Editing a nanobody against an MmcQ/YjbR family protein

The surface this nanobody covers is largely helical and rich in aspartate and glutamate, with alanines and leucines among the charges and loops at its edges. It belongs to an MmcQ/YjbR family DNA-binding protein from the Terrabacteria group. All structures and binding effects described here come from computation, and none from a laboratory measurement.

Target: MSDRPATVDDVHRIAAGMPHVTRIEGPKAGNAIYQVGGKSFVFFRTPRPDAVDPDTGEKYPDVIVIWVESEADKLALTQDPSSPFFTTPHFDGHPSVLVRASRLTEVAVSEVRELIQDAWLSRASKRRAQQWLSRDG

Starting nanobody: QVQLQESGGGLVQAGGSLRLSCAASAAISDFRKIGWYRQAPGKERAAAAAAYRNGRIFAADSVKGRFTISRDNAKNTVYLQMNSLKPEDTAVYYCAAKFLFSRDSYYWGQGTQVTVSS

Predicted starting complex, target first:
Amino acid sequence: MSDRPATVDDVHRIAAGMPHVTRIEGPKAGNAIYQVGGKSFVFFRTPRPDAVDPDTGEKYPDVIVIWVESEADKLALTQDPSSPFFTTPHFDGHPSVLVRASRLTEVAVSEVRELIQDAWLSRASKRRAQQWLSRDG
Amino acid sequence: QVQLQESGGGLVQAGGSLRLSCAASAAISDFRKIGWYRQAPGKERAAAAAAYRNGRIFAADSVKGRFTISRDNAKNTVYLQMNSLKPEDTAVYYCAAKFLFSRDSYYWGQGTQVTVSS
């Protein structure tokens, strides 16, 4: 069974579907920030000078920031030059990866789901994480 | 309960090669990630290399280009090919895995000793 390419709507739906999640709006309309217990785990970033097209210099308008559990997870996503996941020097040492919405079609929805679930788990309280992990067993 | 069993460790001279195996008691296609951590004497356990369900690979800078991780889903086995070994690679190597749909965050093997002599 083939896994379909992801969309921006998948990011919203998966993030909002995790338990104890609130959506707040960032400084500009449409810049959703998804939080668990007041801690962000996925957000739609305003355009910033560290994330620009190297050919045109234009700030990327469509960056999504996703938390990761570890530096190893970050490197696994960003080490391959062909990967749609990237980071910038601004995020050195920060447990996160960036992806452009325009490149989400290169990523399967199952991979996006895993990433967002891991992001939620990395930010949720220990108790909430255990409750979610145990609901299938 | 998943069990992970490492094999292939041993004593090798610097510049040599070893291949570690990690056999899993469950389908490795069910893991989000499976890979190798190592702990040198007096140091904290650190990730060396990992294979992800999505096909992505992690390798720490200290082993990049020398260690290659691979999987055989039919045998439920993950391999670590270690080339150009150095004395600083001396450590206990642990297979570790994290499931997508498990209550447990990580499963760990018992470890296999790799000793690289000069």

Residues are numbered sequentially along each chain, without an antibody numbering scheme. All edits fall in the binder's three variable loops, CDR1 to CDR3. Each candidate is made from the running best and compared with it, beginning with the starting nanobody.

1. The edit I57T, in CDR2, is predicted to be neutral, and the running best stays the same. Isoleucine only grazes target A76 and Q79, as does threonine. With so little contact, a smaller and more polar side chain probably has little to gain or lose.

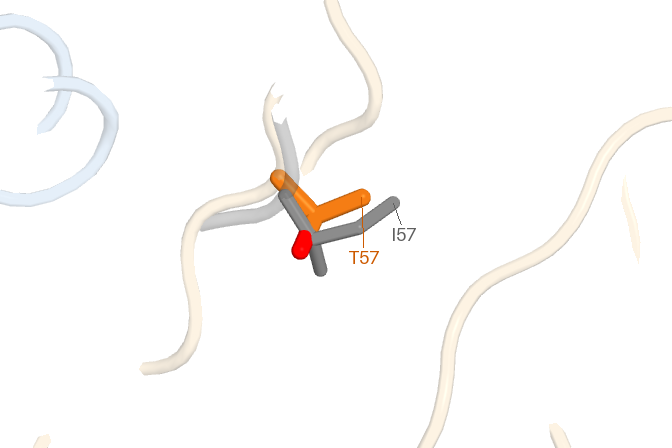
The I57T edit, with no target residue near enough to draw; close-ups show the old side chain in gray, the new one in orange and target residues in blue. Dashes in these pictures mark polar contacts in a single prediction; the text counts only contacts that most of the models share.

2. In CDR1, K33L is predicted to be damaging and is dropped. The lysine forms salt bridges with target E69 and D73, whereas the leucine candidate has no reliable modelled pose. Leucine cannot pair with either carboxylate, a likely reason for the loss.

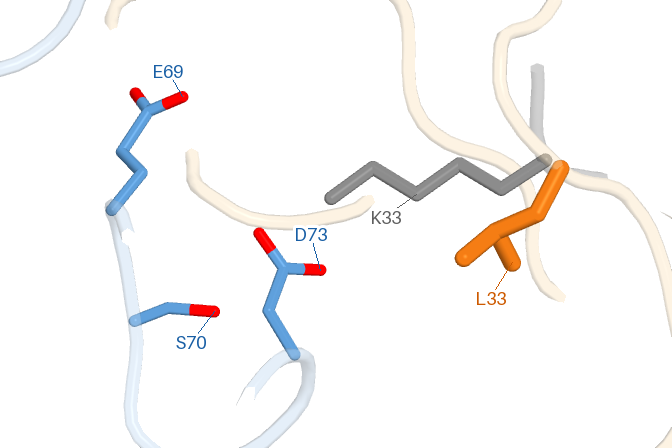
The K33L edit with target E69, S70 and D73.

3. The CDR2 edit N54D is predicted to be deleterious, so asparagine stays. It lies against target E111 and hydrogen-bonds to it. Aspartate has nearly the same shape but would put a negative charge beside that glutamate. Repulsion is plausible, though the new pose is too uncertain to show it.

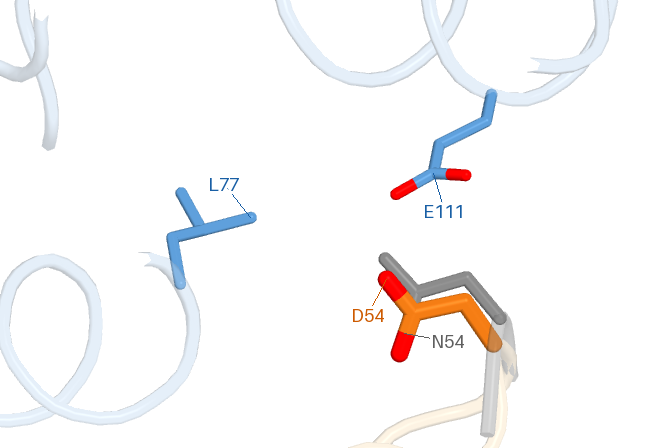
The N54D edit with target L77 and E111.

4. Y52M, also in CDR2, is predicted to be damaging and is not kept. The tyrosine rests on target D73 and A76 and hydrogen-bonds to D73. Methionine offers neither a flat ring nor a hydroxyl, which may be why this candidate cannot be placed with confidence.

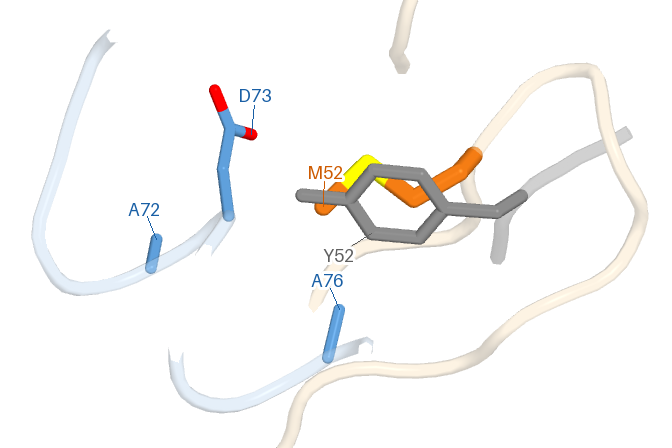
The Y52M edit with target A72, D73 and A76.

5. For K33R in CDR1, the predicted effect is deleterious, and lysine is retained. Arginine keeps the positive charge that pairs with target E69 and D73, yet no dependable pose emerges. Taken with the leucine result, this suggests that the site needs both the charge and the slim shape of lysine.

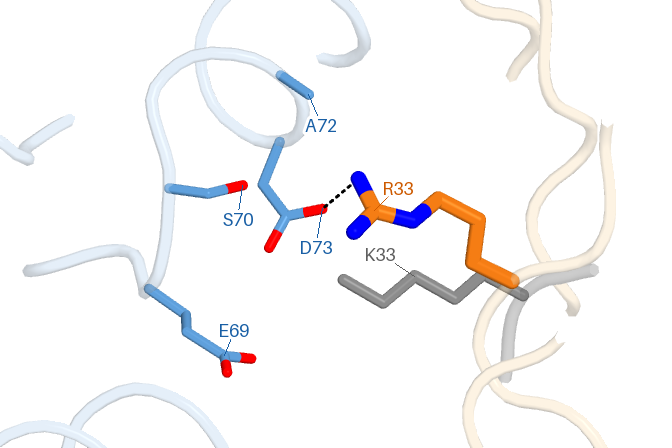
The K33R edit with target E69, S70, A72 and D73.

6. R56Y in CDR2 is predicted to be advantageous and becomes the running best. The arginine lay against target A76, L77 and F85, with a hydrogen bond to S83 and a salt bridge to E111. The binder now shifts, and tyrosine settles on target L75, A76 and Q79. Binder Y52 gains contact with target A72, binder R103 meets target W132, and binder N54 trades its hydrogen bond to target E111 for one to the backbone of A76. Binder R32 stops packing on target D118, and binder R53 loses its salt bridge to target E114. The ring's fit on the helix may outweigh these losses, though the shift makes a single cause hard to assign.

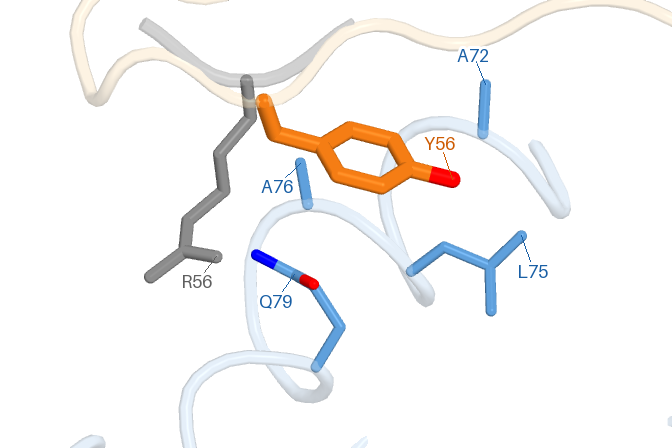
The R56Y edit with target A72, L75, A76 and Q79, the old binder laid onto the new pose.

7. The CDR2 edit Y52L is predicted to be severely damaging and is discarded. In the running best, the tyrosine covers target A72, D73 and A76 and hydrogen-bonds to both the side chain and backbone of D73. The leucine candidate has no trustworthy pose. As with methionine, a nonpolar side chain alone seems unable to replace the ring and hydroxyl.

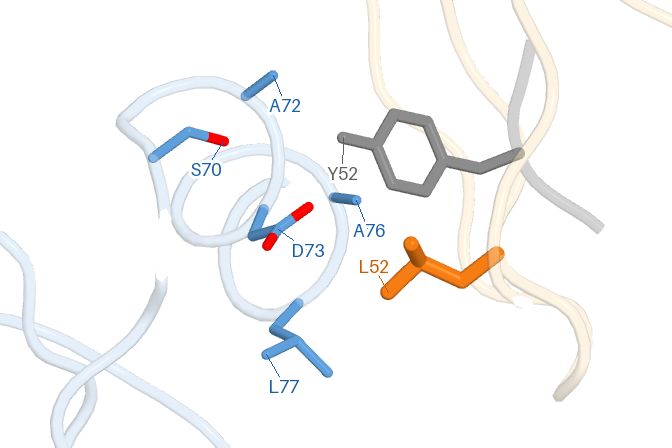
The Y52L edit with target S70, A72, D73, A76 and L77.

8. F58Y, in CDR2, is predicted to be beneficial and is carried forward. Phenylalanine lay against target A72 alone, while tyrosine also reaches L75. In CDR3, binder R103 gains packing and a salt bridge with target D136. No hydrogen bond appears for the added hydroxyl, so the benefit may come from fuller coverage of the helix, the distant charge pair, or both.

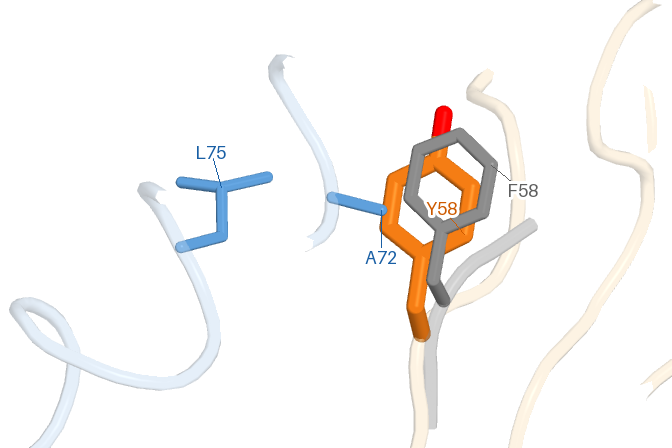
The F58Y edit with target A72 and L75.

9. Y52L, now on the design carrying Y56 and Y58, is predicted to be strongly deleterious, and the running best stands. Once more the tyrosine's contacts with target A72, D73 and A76 give way to an uncertain pose. The added tyrosine at binder position 58 apparently cannot compensate.

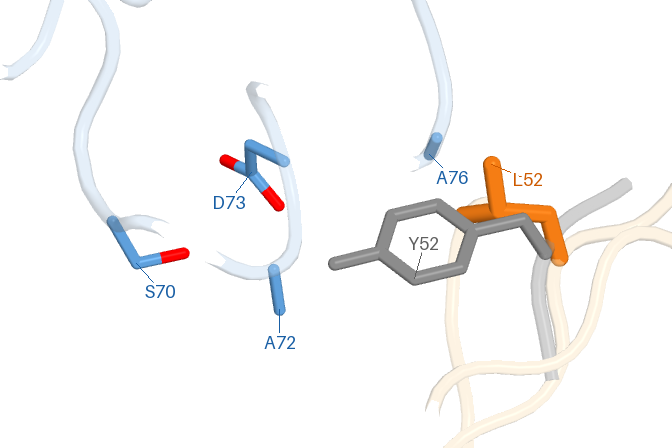
The Y52L edit with target S70, A72, D73 and A76, the candidate laid onto the earlier design's pose.

10. Together, N54L in CDR2 and L100P in CDR3 are predicted to be severely damaging, and the pair is dropped. Position 54 loses its hydrogen bond to the backbone of target A76, and its leucine lies against target E111, E114 and L115. Position 100 only brushes target E114 before and after. The pose moves: binder R32 gains contacts with target D73 and D118, but binder Y52 leaves target A72, and binder Y56 exchanges target L75 and Q79 for L77. Disturbed tyrosine packing is a plausible cause, but neither edit is tested alone.

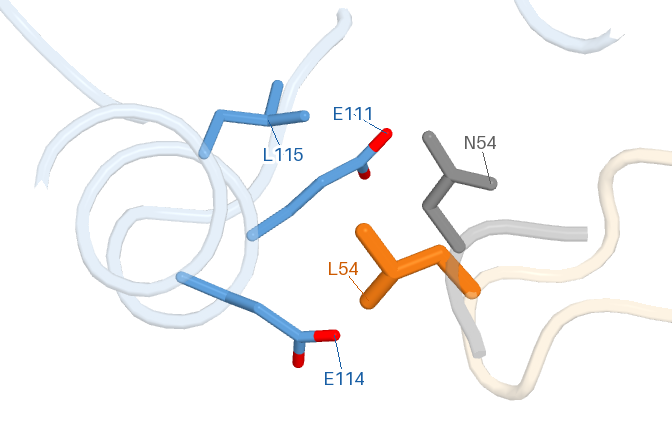
The N54L edit with target E111, E114 and L115, the old binder laid onto the new pose.

11. Combining L100P with F101G in CDR3 is predicted to be advantageous, and both edits enter the running best. Proline, like leucine, hardly meets target E114. Phenylalanine had no consistent target contact, and glycine just skims E114. Binder R103 even loses its packing and salt bridge with target D136, so the contacts do not explain the gain. Proline restricts a backbone and glycine frees it, so loop shape may matter, but the credit belongs to the pair.

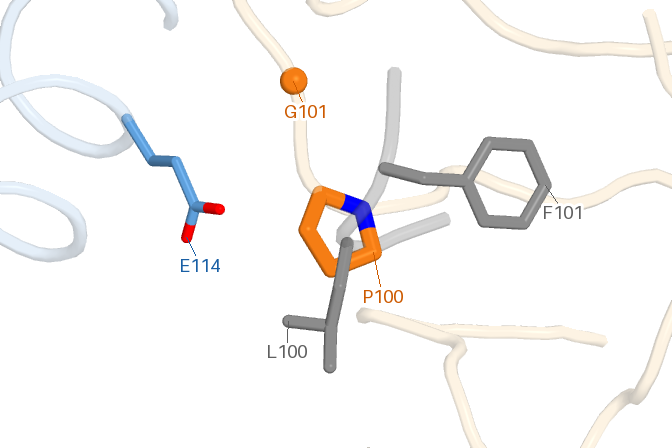
The L100P and F101G edits with target E114, the old binder laid onto the new pose.

12. K98D in CDR3 is predicted to be highly deleterious and is rejected. The lysine bridges target E69 and D118, while aspartate holds no lasting contact. The binder shifts, its R32 leaving target E114 for D73 and its P100 settling on target E114. Binder D104 moves away from the like charge of target D118, but that relief is evidently not enough. Reversing a charge between two carboxylates probably turns attraction into repulsion.

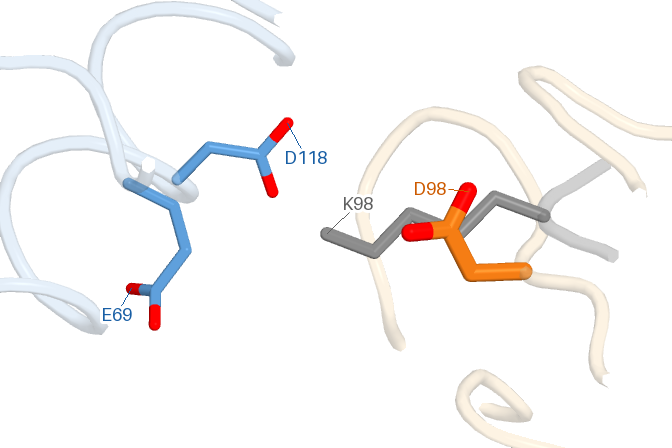
The K98D edit with target E69 and D118.

13. In CDR1, R32K is predicted to be damaging, so arginine remains. It packs against target E114 and forms salt bridges with both E114 and D118. Lysine keeps only the D118 bridge, although binder R103 regains contact with target D136. The broad guanidinium group of arginine seems better able to span two acids one helical turn apart.

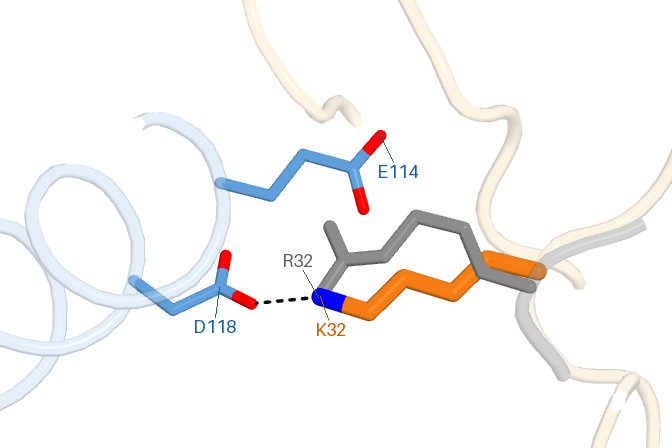
The R32K edit with target E114 and D118.

14. The CDR3 edit D104N is predicted to be beneficial and joins the running best. Aspartate hydrogen-bonded to the backbone of target D118 but sat close to that residue's negative charge. Asparagine hydrogen-bonds to D118 and to the backbone of target E114, and packs against Q117, D118 and L121. Binder R103 also gains a backbone hydrogen bond to target W132. The amide likely removes repulsion and supplies a hydrogen-bond donor with almost no change in size.

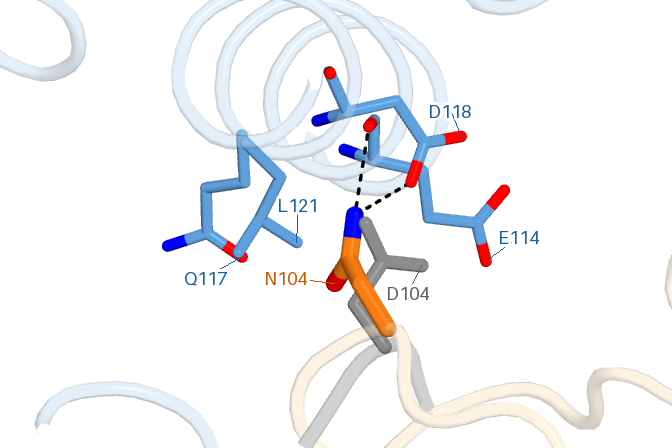
The D104N edit with target E114, Q117, D118 and L121.

15. Y52L in CDR2 with Y106P in CDR3 is predicted to be severely deleterious, and neither is kept. The pair removes one tyrosine from target A72, D73 and A76, and another that lies against target E69 and hydrogen-bonds to it. No convincing pose results. Since Y52L alone was already very costly, the effect of Y106P remains unknown.

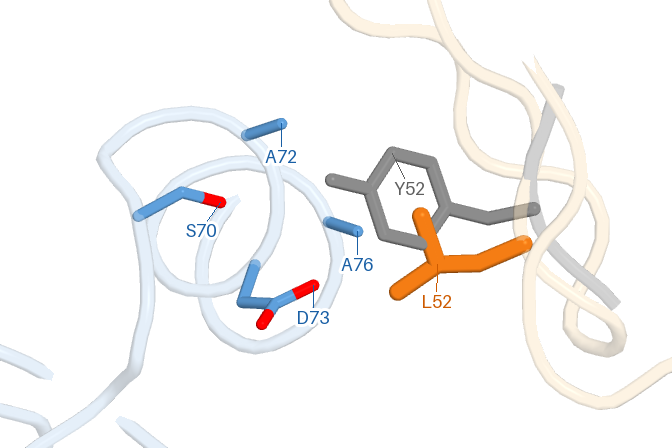
The Y52L edit with target S70, A72, D73 and A76.

The best design overall is candidate 14, carrying R56Y, F58Y, L100P, F101G and D104N. It is predicted to bind far better than the start, and its interface is modelled with confidence.

Final nanobody: QVQLQESGGGLVQAGGSLRLSCAASAAISDFRKIGWYRQAPGKERAAAAAAYRNGYIYAADSVKGRFTISRDNAKNTVYLQMNSLKPEDTAVYYCAAKFPGSRNSYYWGQGTQVTVSS

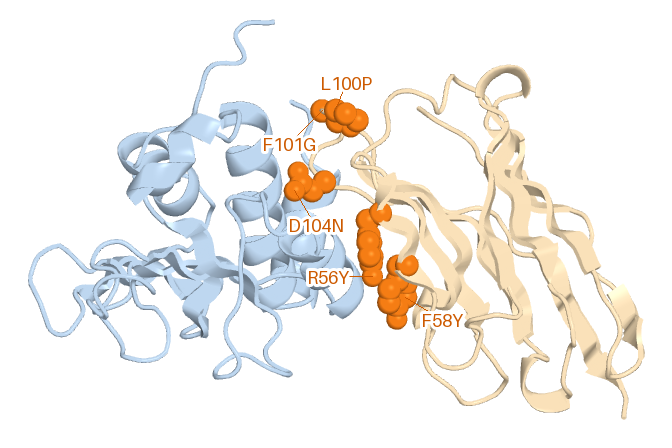
The final complex, with the target in pale blue, the binder in pale orange and side chains that differ from the start as orange spheres.

For this target, the predictions favor aromatic packing on one helix and well-placed positive charges against the acids. Tyrosines at binder positions 52, 56 and 58 cover the target helix from A72 to Q79, with Y52 also hydrogen-bonding to D73. Lysine suits binder position 33, between target E69 and D73, and position 98, between target E69 and D118. Arginine suits binder position 32, across target E114 and D118.

Neutral amides are favored at binder position 54, by the backbone of target A76, and at 104, beside target D118. Proline 100 and glycine 101 are supported as a pair, and position 57 accepts isoleucine or threonine. Binder R53, R103 and Y106 also contact the target but were never tested individually.

The predictions argue against aspartate at binder positions 54, 98 and 104, against leucine or methionine at 52, and against leucine at 33. They also warn against treating lysine and arginine as interchangeable at 32 and 33, where shape appears to matter along with charge.